# Designing a minibinder for HicB

The target is the bacterial protein HicB.

Target sequence: MNTLTYKGYIARIDADFNDGILVGRVTNTSDIIGFHGETISETTESFHAVIEEYLEDCKQKGKDPNKPYSGKFNLRLSPQLHSEIAAAAAKTGKSLNQWVVNELEKATHAI

Starting binder sequence: GVYVWEIHGKILIFDYDKKTVKAKSADDAFDAMMRIMISLRPYGVVHFNPPANPEEDNLYDVPEKYVDLILLGGKKLLEKDPNAKLLKEIN

Folding the sequences together gives this model.
Amino acid sequence: MNTLTYKGYIARIDADFNDGILVGRVTNTSDIIGFHGETISETTESFHAVIEEYLEDCKQKGKDPNKPYSGKFNLRLSPQLHSEIAAAAAKTGKSLNQWVVNELEKATHAI
Amino acid sequence: GVYVWEIHGKILIFDYDKKTVKAKSADDAFDAMMRIMISLRPYGVVHFNPPANPEEDNLYDVPEKYVDLILLGGKKLLEKDPNAKLLKEIN
Repeated sequence: MNTLTYKGYIARIDADFNDGILVGRVTNTSDIIGFHGETISETTESFHAVIEEYLEDCKQKGKDPNKPYSGKFNLRLSPQLHSEIAAAAAKTGKSLNQWVVNELEKATHAI
Repeated sequence: GVYVWEIHGKILIFDYDKKTVKAKSADDAFDAMMRIMISLRPYGVVHFNPPANPEEDNLYDVPEKYVDLILLGGKKLLEKDPNAKLLKEIN
């Protein structure tokens, strides 16, 4: 899998053999952001350009840009729930983070 | 006007006056829009924002700088690509 990263945005790059180009799509935000180029260098420049244009457009519209998903966020839990999940993680030999990630994965698959 | 295009099996509804595009899904919007922008080489980039109204699924605001390019690219794609069709135009 070929990816590029710029300012926290991650893009997947795929070859389009019919047109002989590289096509990129940002994958870690809800916005639709695409770019293309005929070489790796041109495609990288296109990626940086589209991110700068996106950020400028958001600024001009007074809109906060969708921040890329970093994989990190803060949870605020009751002390009781915090204690309960810490105990559950310990019983399974997992760190608190790993236990929570496992349970979140189960929950997203149930949808 | 409003243009209803079918591009490689994906329906894209482009409203020139409202500066919006709509598709069945974000993936369809991406696929159709990238076909349009690639037809305009060397204009290598495109982005469009989530809708201003979050209750309107799969409707995207088009940055003003791209509106004329999308119209031009869509018409150019219809001339060149046998898998692109104009299904409807509303003036």

All structures here are computed, and any gain, loss or retention of binding is a prediction rather than a measurement.

1. Mutating the starting binder, our first template, with Ile38Leu and Arg41Gln gives a variant that ranks far lower. Leu38 keeps isoleucine's contacts with target Ile21 and His36, but Gln41 lacks the charge that arginine held near target Asp19 and Glu38. Binder Arg35 also loses its salt bridges to target Asp16 and Asp19, so weaker charge pairing may be responsible.

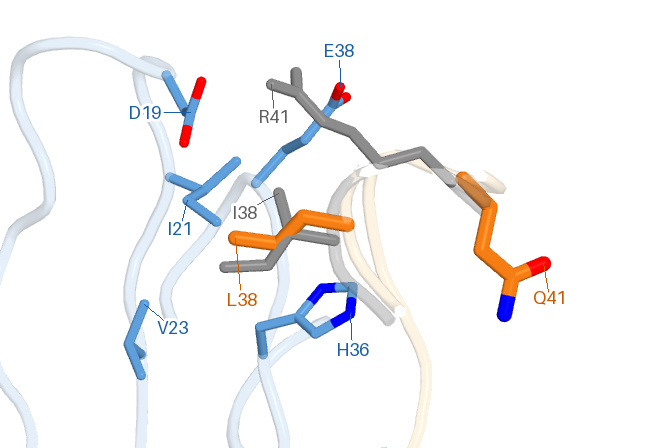
Ile38Leu and Arg41Gln near target Asp19, Ile21, His36 and Glu38, with old side chains gray, new ones orange and target residues blue. Each close-up shows one of several predicted models, with close polar atoms joined by dashes; the text counts only contacts that most of the models share.

2. Phe30Leu with Val46Thr ranks about level, and the template stays. On the binder's first helix, Leu30 still touches target Arg25 and Ile32 but loses Gly34. Thr46, in a loop, moves its backbone hydrogen bond from target Gly34 to His36, while binder Asp31 replaces Asp27 as the partner of target Arg25. These exchanges seem to balance out.

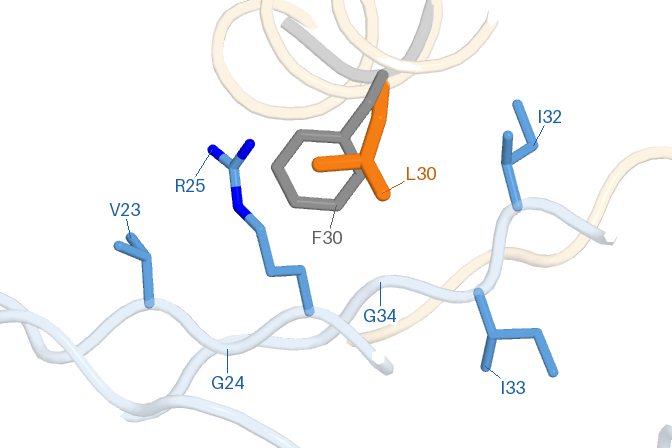
Phe30Leu beside target Arg25, Ile32 and Gly34.

3. Asp27Tyr and Phe30Met together rank far lower. Tyrosine cannot reproduce aspartate's salt bridge to target Arg25, and methionine replaces the ring that lay against it. The modelled placement is too uncertain to assign new contacts.

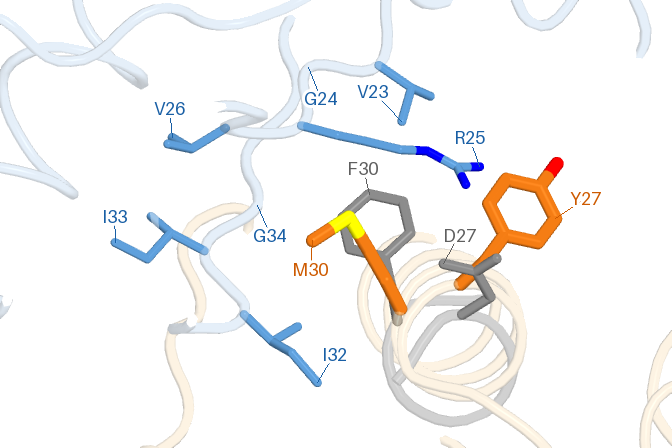
Phe30Met and Asp27Tyr around target Arg25, Ile32 and Gly34.

4. The variant carrying Ile38Lys and His47Lys ranks lower. Lys38 takes over target Asp16 and Asp19 from binder Arg35 but loses target His36. On a binder strand, Lys47 pairs with target Asp57 and keeps Tyr54, yet gives up histidine's contacts with Ile33 and Val50. The lost packing may outweigh the new charge pairs.

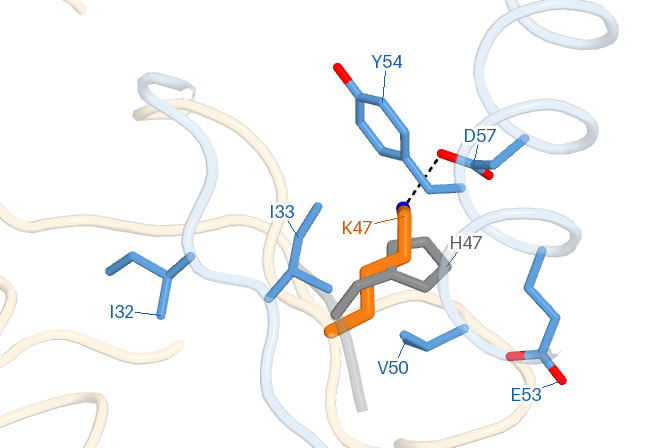
His47Lys near target Ile33, Val50, Tyr54 and Asp57.

5. Met34Leu plus Arg41Glu also ranks lower. Methionine stretches from the first helix across target Gly34, Phe35 and His36, whereas the shorter, branched leucine meets Val23 instead. Glu41 only grazes target His36, and its negative charge probably suits the nearby acids poorly.

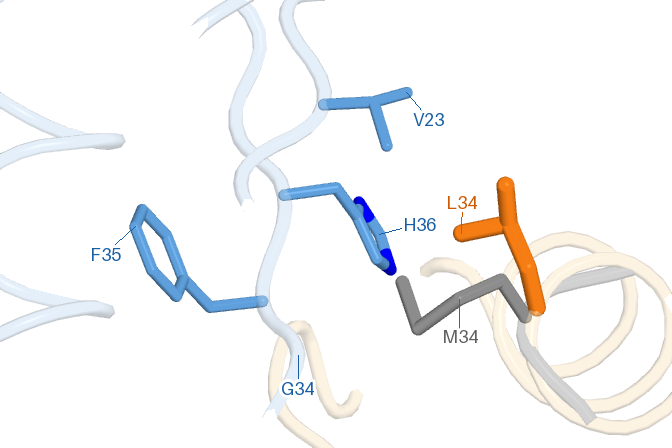
Met34Leu beside target Val23, Gly34, Phe35 and His36.

6. With Val46Leu and Lys65Tyr, the ranking is essentially unchanged, and neither is kept. Leu46 loses valine's backbone hydrogen bond to target Gly34. Tyr65, on the second helix, rests against target Glu53 where lysine formed a salt bridge. The contacts do not explain why these losses cost so little.

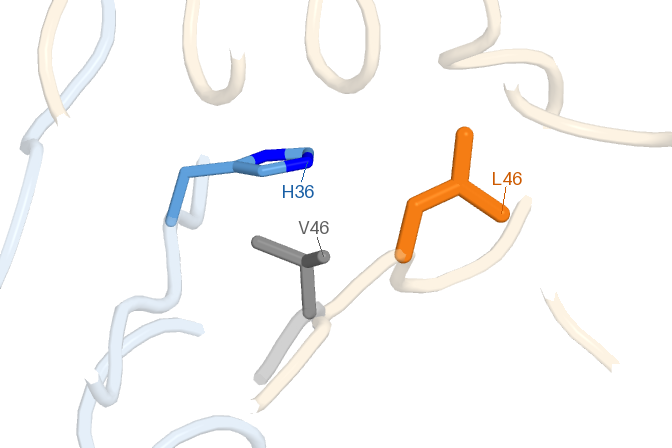
Val46Leu near target His36, with the old binder overlaid on the new pose.

7. Val46Arg and Asn49Phe produce a variant that ranks higher and becomes the template. Arg46 shifts the backbone hydrogen bond from target Gly34 to His36 and adds a salt bridge to Glu42. Where asparagine hardly reached the target, Phe49 lies against Ile33, Val50, Glu53, Tyr54 and Asp57, a partly hydrophobic patch suited to a broad ring. Binder Arg41 also engages target His36 and Glu38. Thr46 made the same backbone shift without an overall gain, suggesting that the new side chains matter.

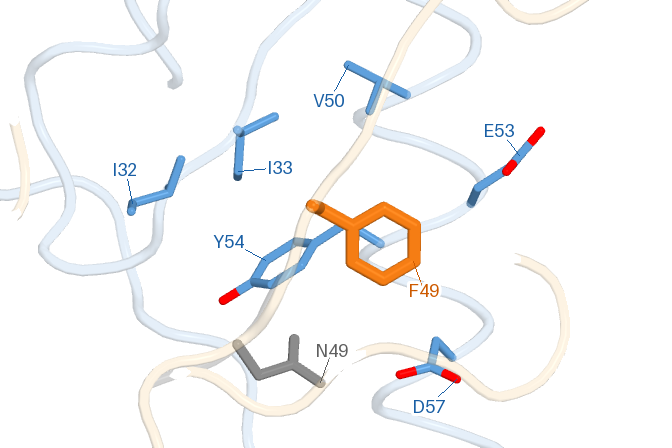
Asn49Phe among target Ile33, Val50, Glu53, Tyr54 and Asp57, with the old binder overlaid on the new pose.

8. Against this new template, Met37Leu with Arg41Tyr ranks far lower. Leu37 makes fuller contact with target His36 than methionine did. Tyr41 hydrogen-bonds to target Glu38, but arginine's salt bridges to Glu38 and Glu42 are gone, a likely source of the drop.

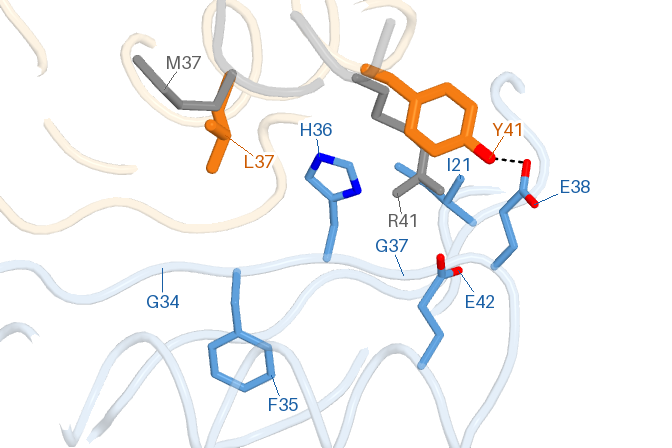
Arg41Tyr and Met37Leu near target His36, Glu38 and Glu42.

9. Combining Arg41Phe with Phe49Ala sends the variant far lower. Phe41 makes only a backbone hydrogen bond to target His36, and Ala49 has no stable contact in the patch the ring covered. The binder shifts, and its Arg46 lets go of target His36 and Glu42, as though anchors have been removed.

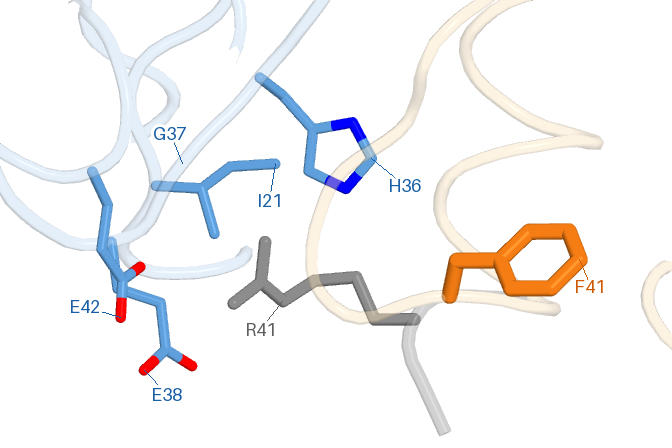
Arg41Phe near target His36, Glu38 and Glu42.

10. Arg41Gln paired with Phe49Ile likewise ranks far lower. Glutamine hydrogen-bonds to target Glu38 but cannot form salt bridges. Isoleucine keeps target Val50, Glu53 and Tyr54 while losing Ile33 and Asp57. Polarity at 41 and hydrophobicity at 49 are apparently not enough together.

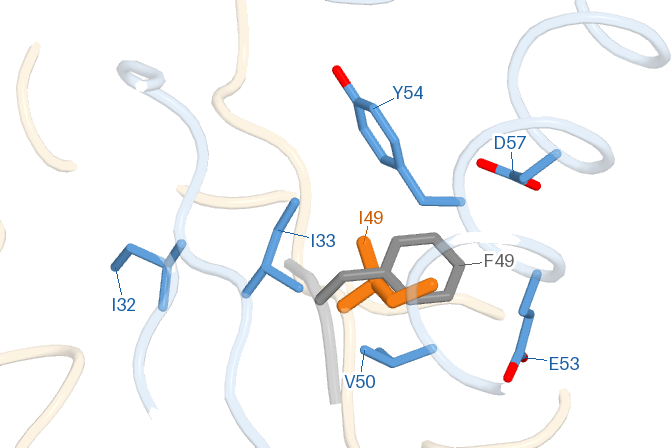
Phe49Ile near target Ile33, Val50, Glu53, Tyr54 and Asp57.

11. His47Leu and Lys65Arg leave the design ranked lower. In this template, His47 touches target Phe35 and Val50 and hydrogen-bonds to Glu53, while Leu47 offers only a backbone bond to Gly34. Arg65 switches the salt bridge from target Glu53 to Asp57, and binder Arg46 loses target His36 and Glu42. This rearrangement plausibly explains the decline.

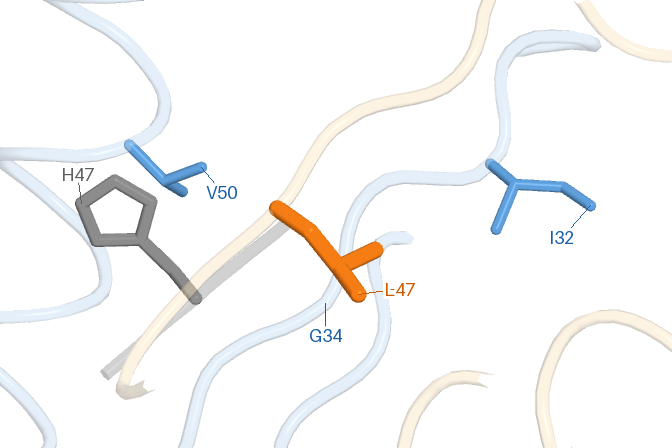
His47Leu near target Ile32, Gly34 and Val50, with the old binder overlaid on the new pose.

12. A variant with Ala26Gly and Phe48Leu ranks lower. Position 26 only skims the target either way, though glycine can destabilize a helix. Leu48 keeps the backbone hydrogen bond to target Gly34 but loses the ring's close fit over it. Binder Met34 also leaves target Phe35 and His36, where binder Met37 steps in.

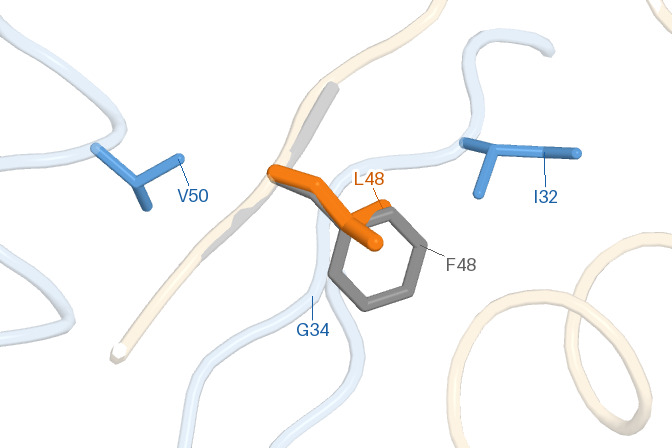
Phe48Leu beside target Ile32, Gly34 and Val50.

13. For Met37Arg with Phe48Ala, the ranking is again lower. Arg37, like methionine, just brushes target His36. Ala48 loses both the packing and the backbone bond at target Gly34, and binder Val45 and Arg46 lose their bonds to target His36. Because glycine has no side chain, a large ring may be needed to fill the space above it.

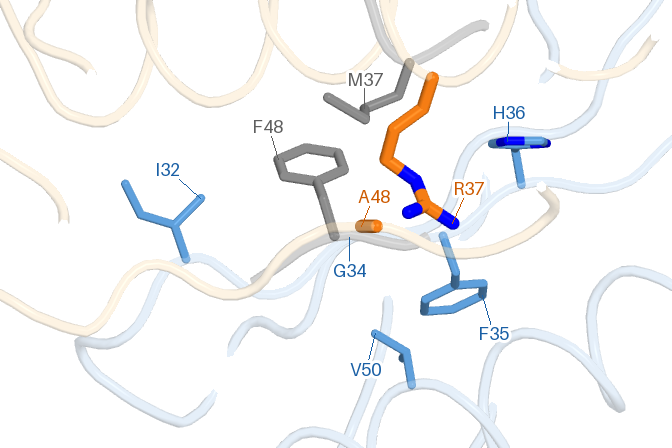
Phe48Ala and Met37Arg along target Gly34, Phe35 and His36.

14. Ala26Gln plus Tyr60Asp ranks far lower. Gln26 reaches further than alanine, hydrogen-bonding to the backbone of target Ser30 and touching Ile32. Asp60, on another binder strand, loses tyrosine's contact with that Ile32. Replacing an aromatic ring with a charge beside this hydrophobic residue is the likelier cost.

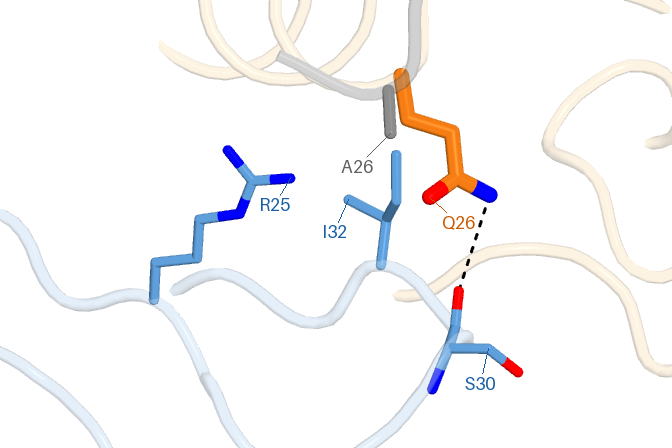
Ala26Gln near target Arg25, Ser30 and Ile32.

15. Introducing Asp27Tyr and Arg46Lys places the variant far lower. Lys46 preserves arginine's bonds to target His36 and Glu42, but Tyr27 loses the salt bridge to target Arg25. Suspicion falls on the tyrosine, which also appeared in variant 3, although it is never tested alone.

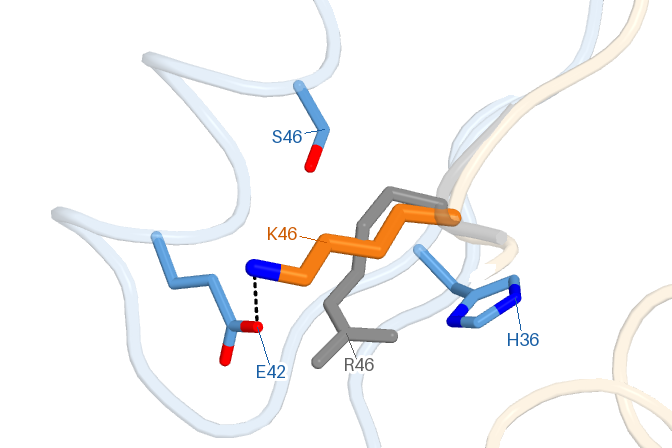
Arg46Lys beside target His36, Glu42 and Ser46.

16. The pair Arg35Glu and Phe49Leu ranks far lower. Glu35, on the first helix, faces target Asp16 and Asp19 with a like charge, probably turning attraction into repulsion. Leu49 holds target Ile33, Glu53 and Tyr54 but misses Val50 and Asp57.

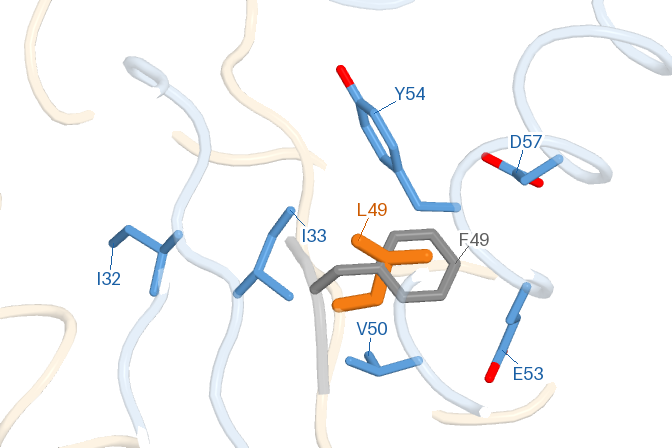
Phe49Leu near target Ile33, Val50, Glu53, Tyr54 and Asp57.

17. With Ile38Arg and Pro50Leu, the variant ranks far higher and becomes the template. Arg38 takes over the salt bridges to target Asp16 and Asp19 from binder Arg35. Unlike Lys38 earlier, it also keeps isoleucine's contacts with both target Ile21 and His36. Leu50 touches target Ile32 as proline did and adds a backbone hydrogen bond to it, probably using the amide hydrogen that proline lacks. Either mutation, or both, could drive the gain.

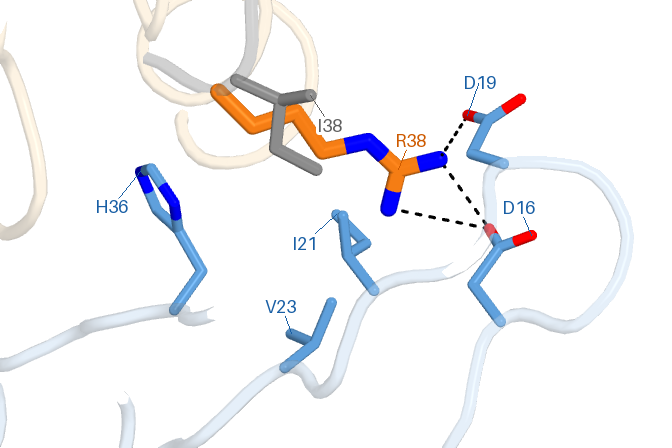
Ile38Arg among target Asp16, Asp19, Ile21 and His36.

The best design carries Ile38Arg, Val46Arg, Asn49Phe and Pro50Leu. It ranks far higher than the starting binder, and its interface is predicted with confidence.

Final binder sequence: GVYVWEIHGKILIFDYDKKTVKAKSADDAFDAMMRIMRSLRPYGVRHFFLPANPEEDNLYDVPEKYVDLILLGGKKLLEKDPNAKLLKEIN

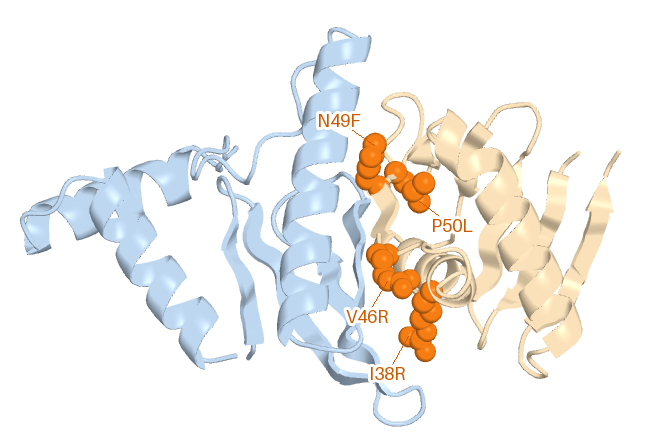
The final complex, with the target pale blue, the binder pale orange and side chains that differ from the start as orange spheres.

The predictions favor a binder that pairs with the target's strand, with backbone hydrogen bonds from binder positions 46, 48 and 50 to target His36, Gly34 and Ile32. Large side chains surround this pairing: binder Phe48 and Met34 over target Gly34, Tyr60 against target Ile32, and His47 and Phe49 against the target helix around Val50 and Glu53.

They also favor complementary charges. Binder Arg38 meets target Asp16 and Asp19, Arg41 meets target Glu38 and Glu42, and Arg46 shares that Glu42. An acid at binder position 27 suits target Arg25.

Since the mutations come in pairs, individual preferences remain inferences. With that caution, the predictions argue against acids at binder positions 35, 41 and 60, uncharged replacements at 27 and 41, smaller side chains at 48 and 49, and a proline at 50 that interrupts the strand pairing.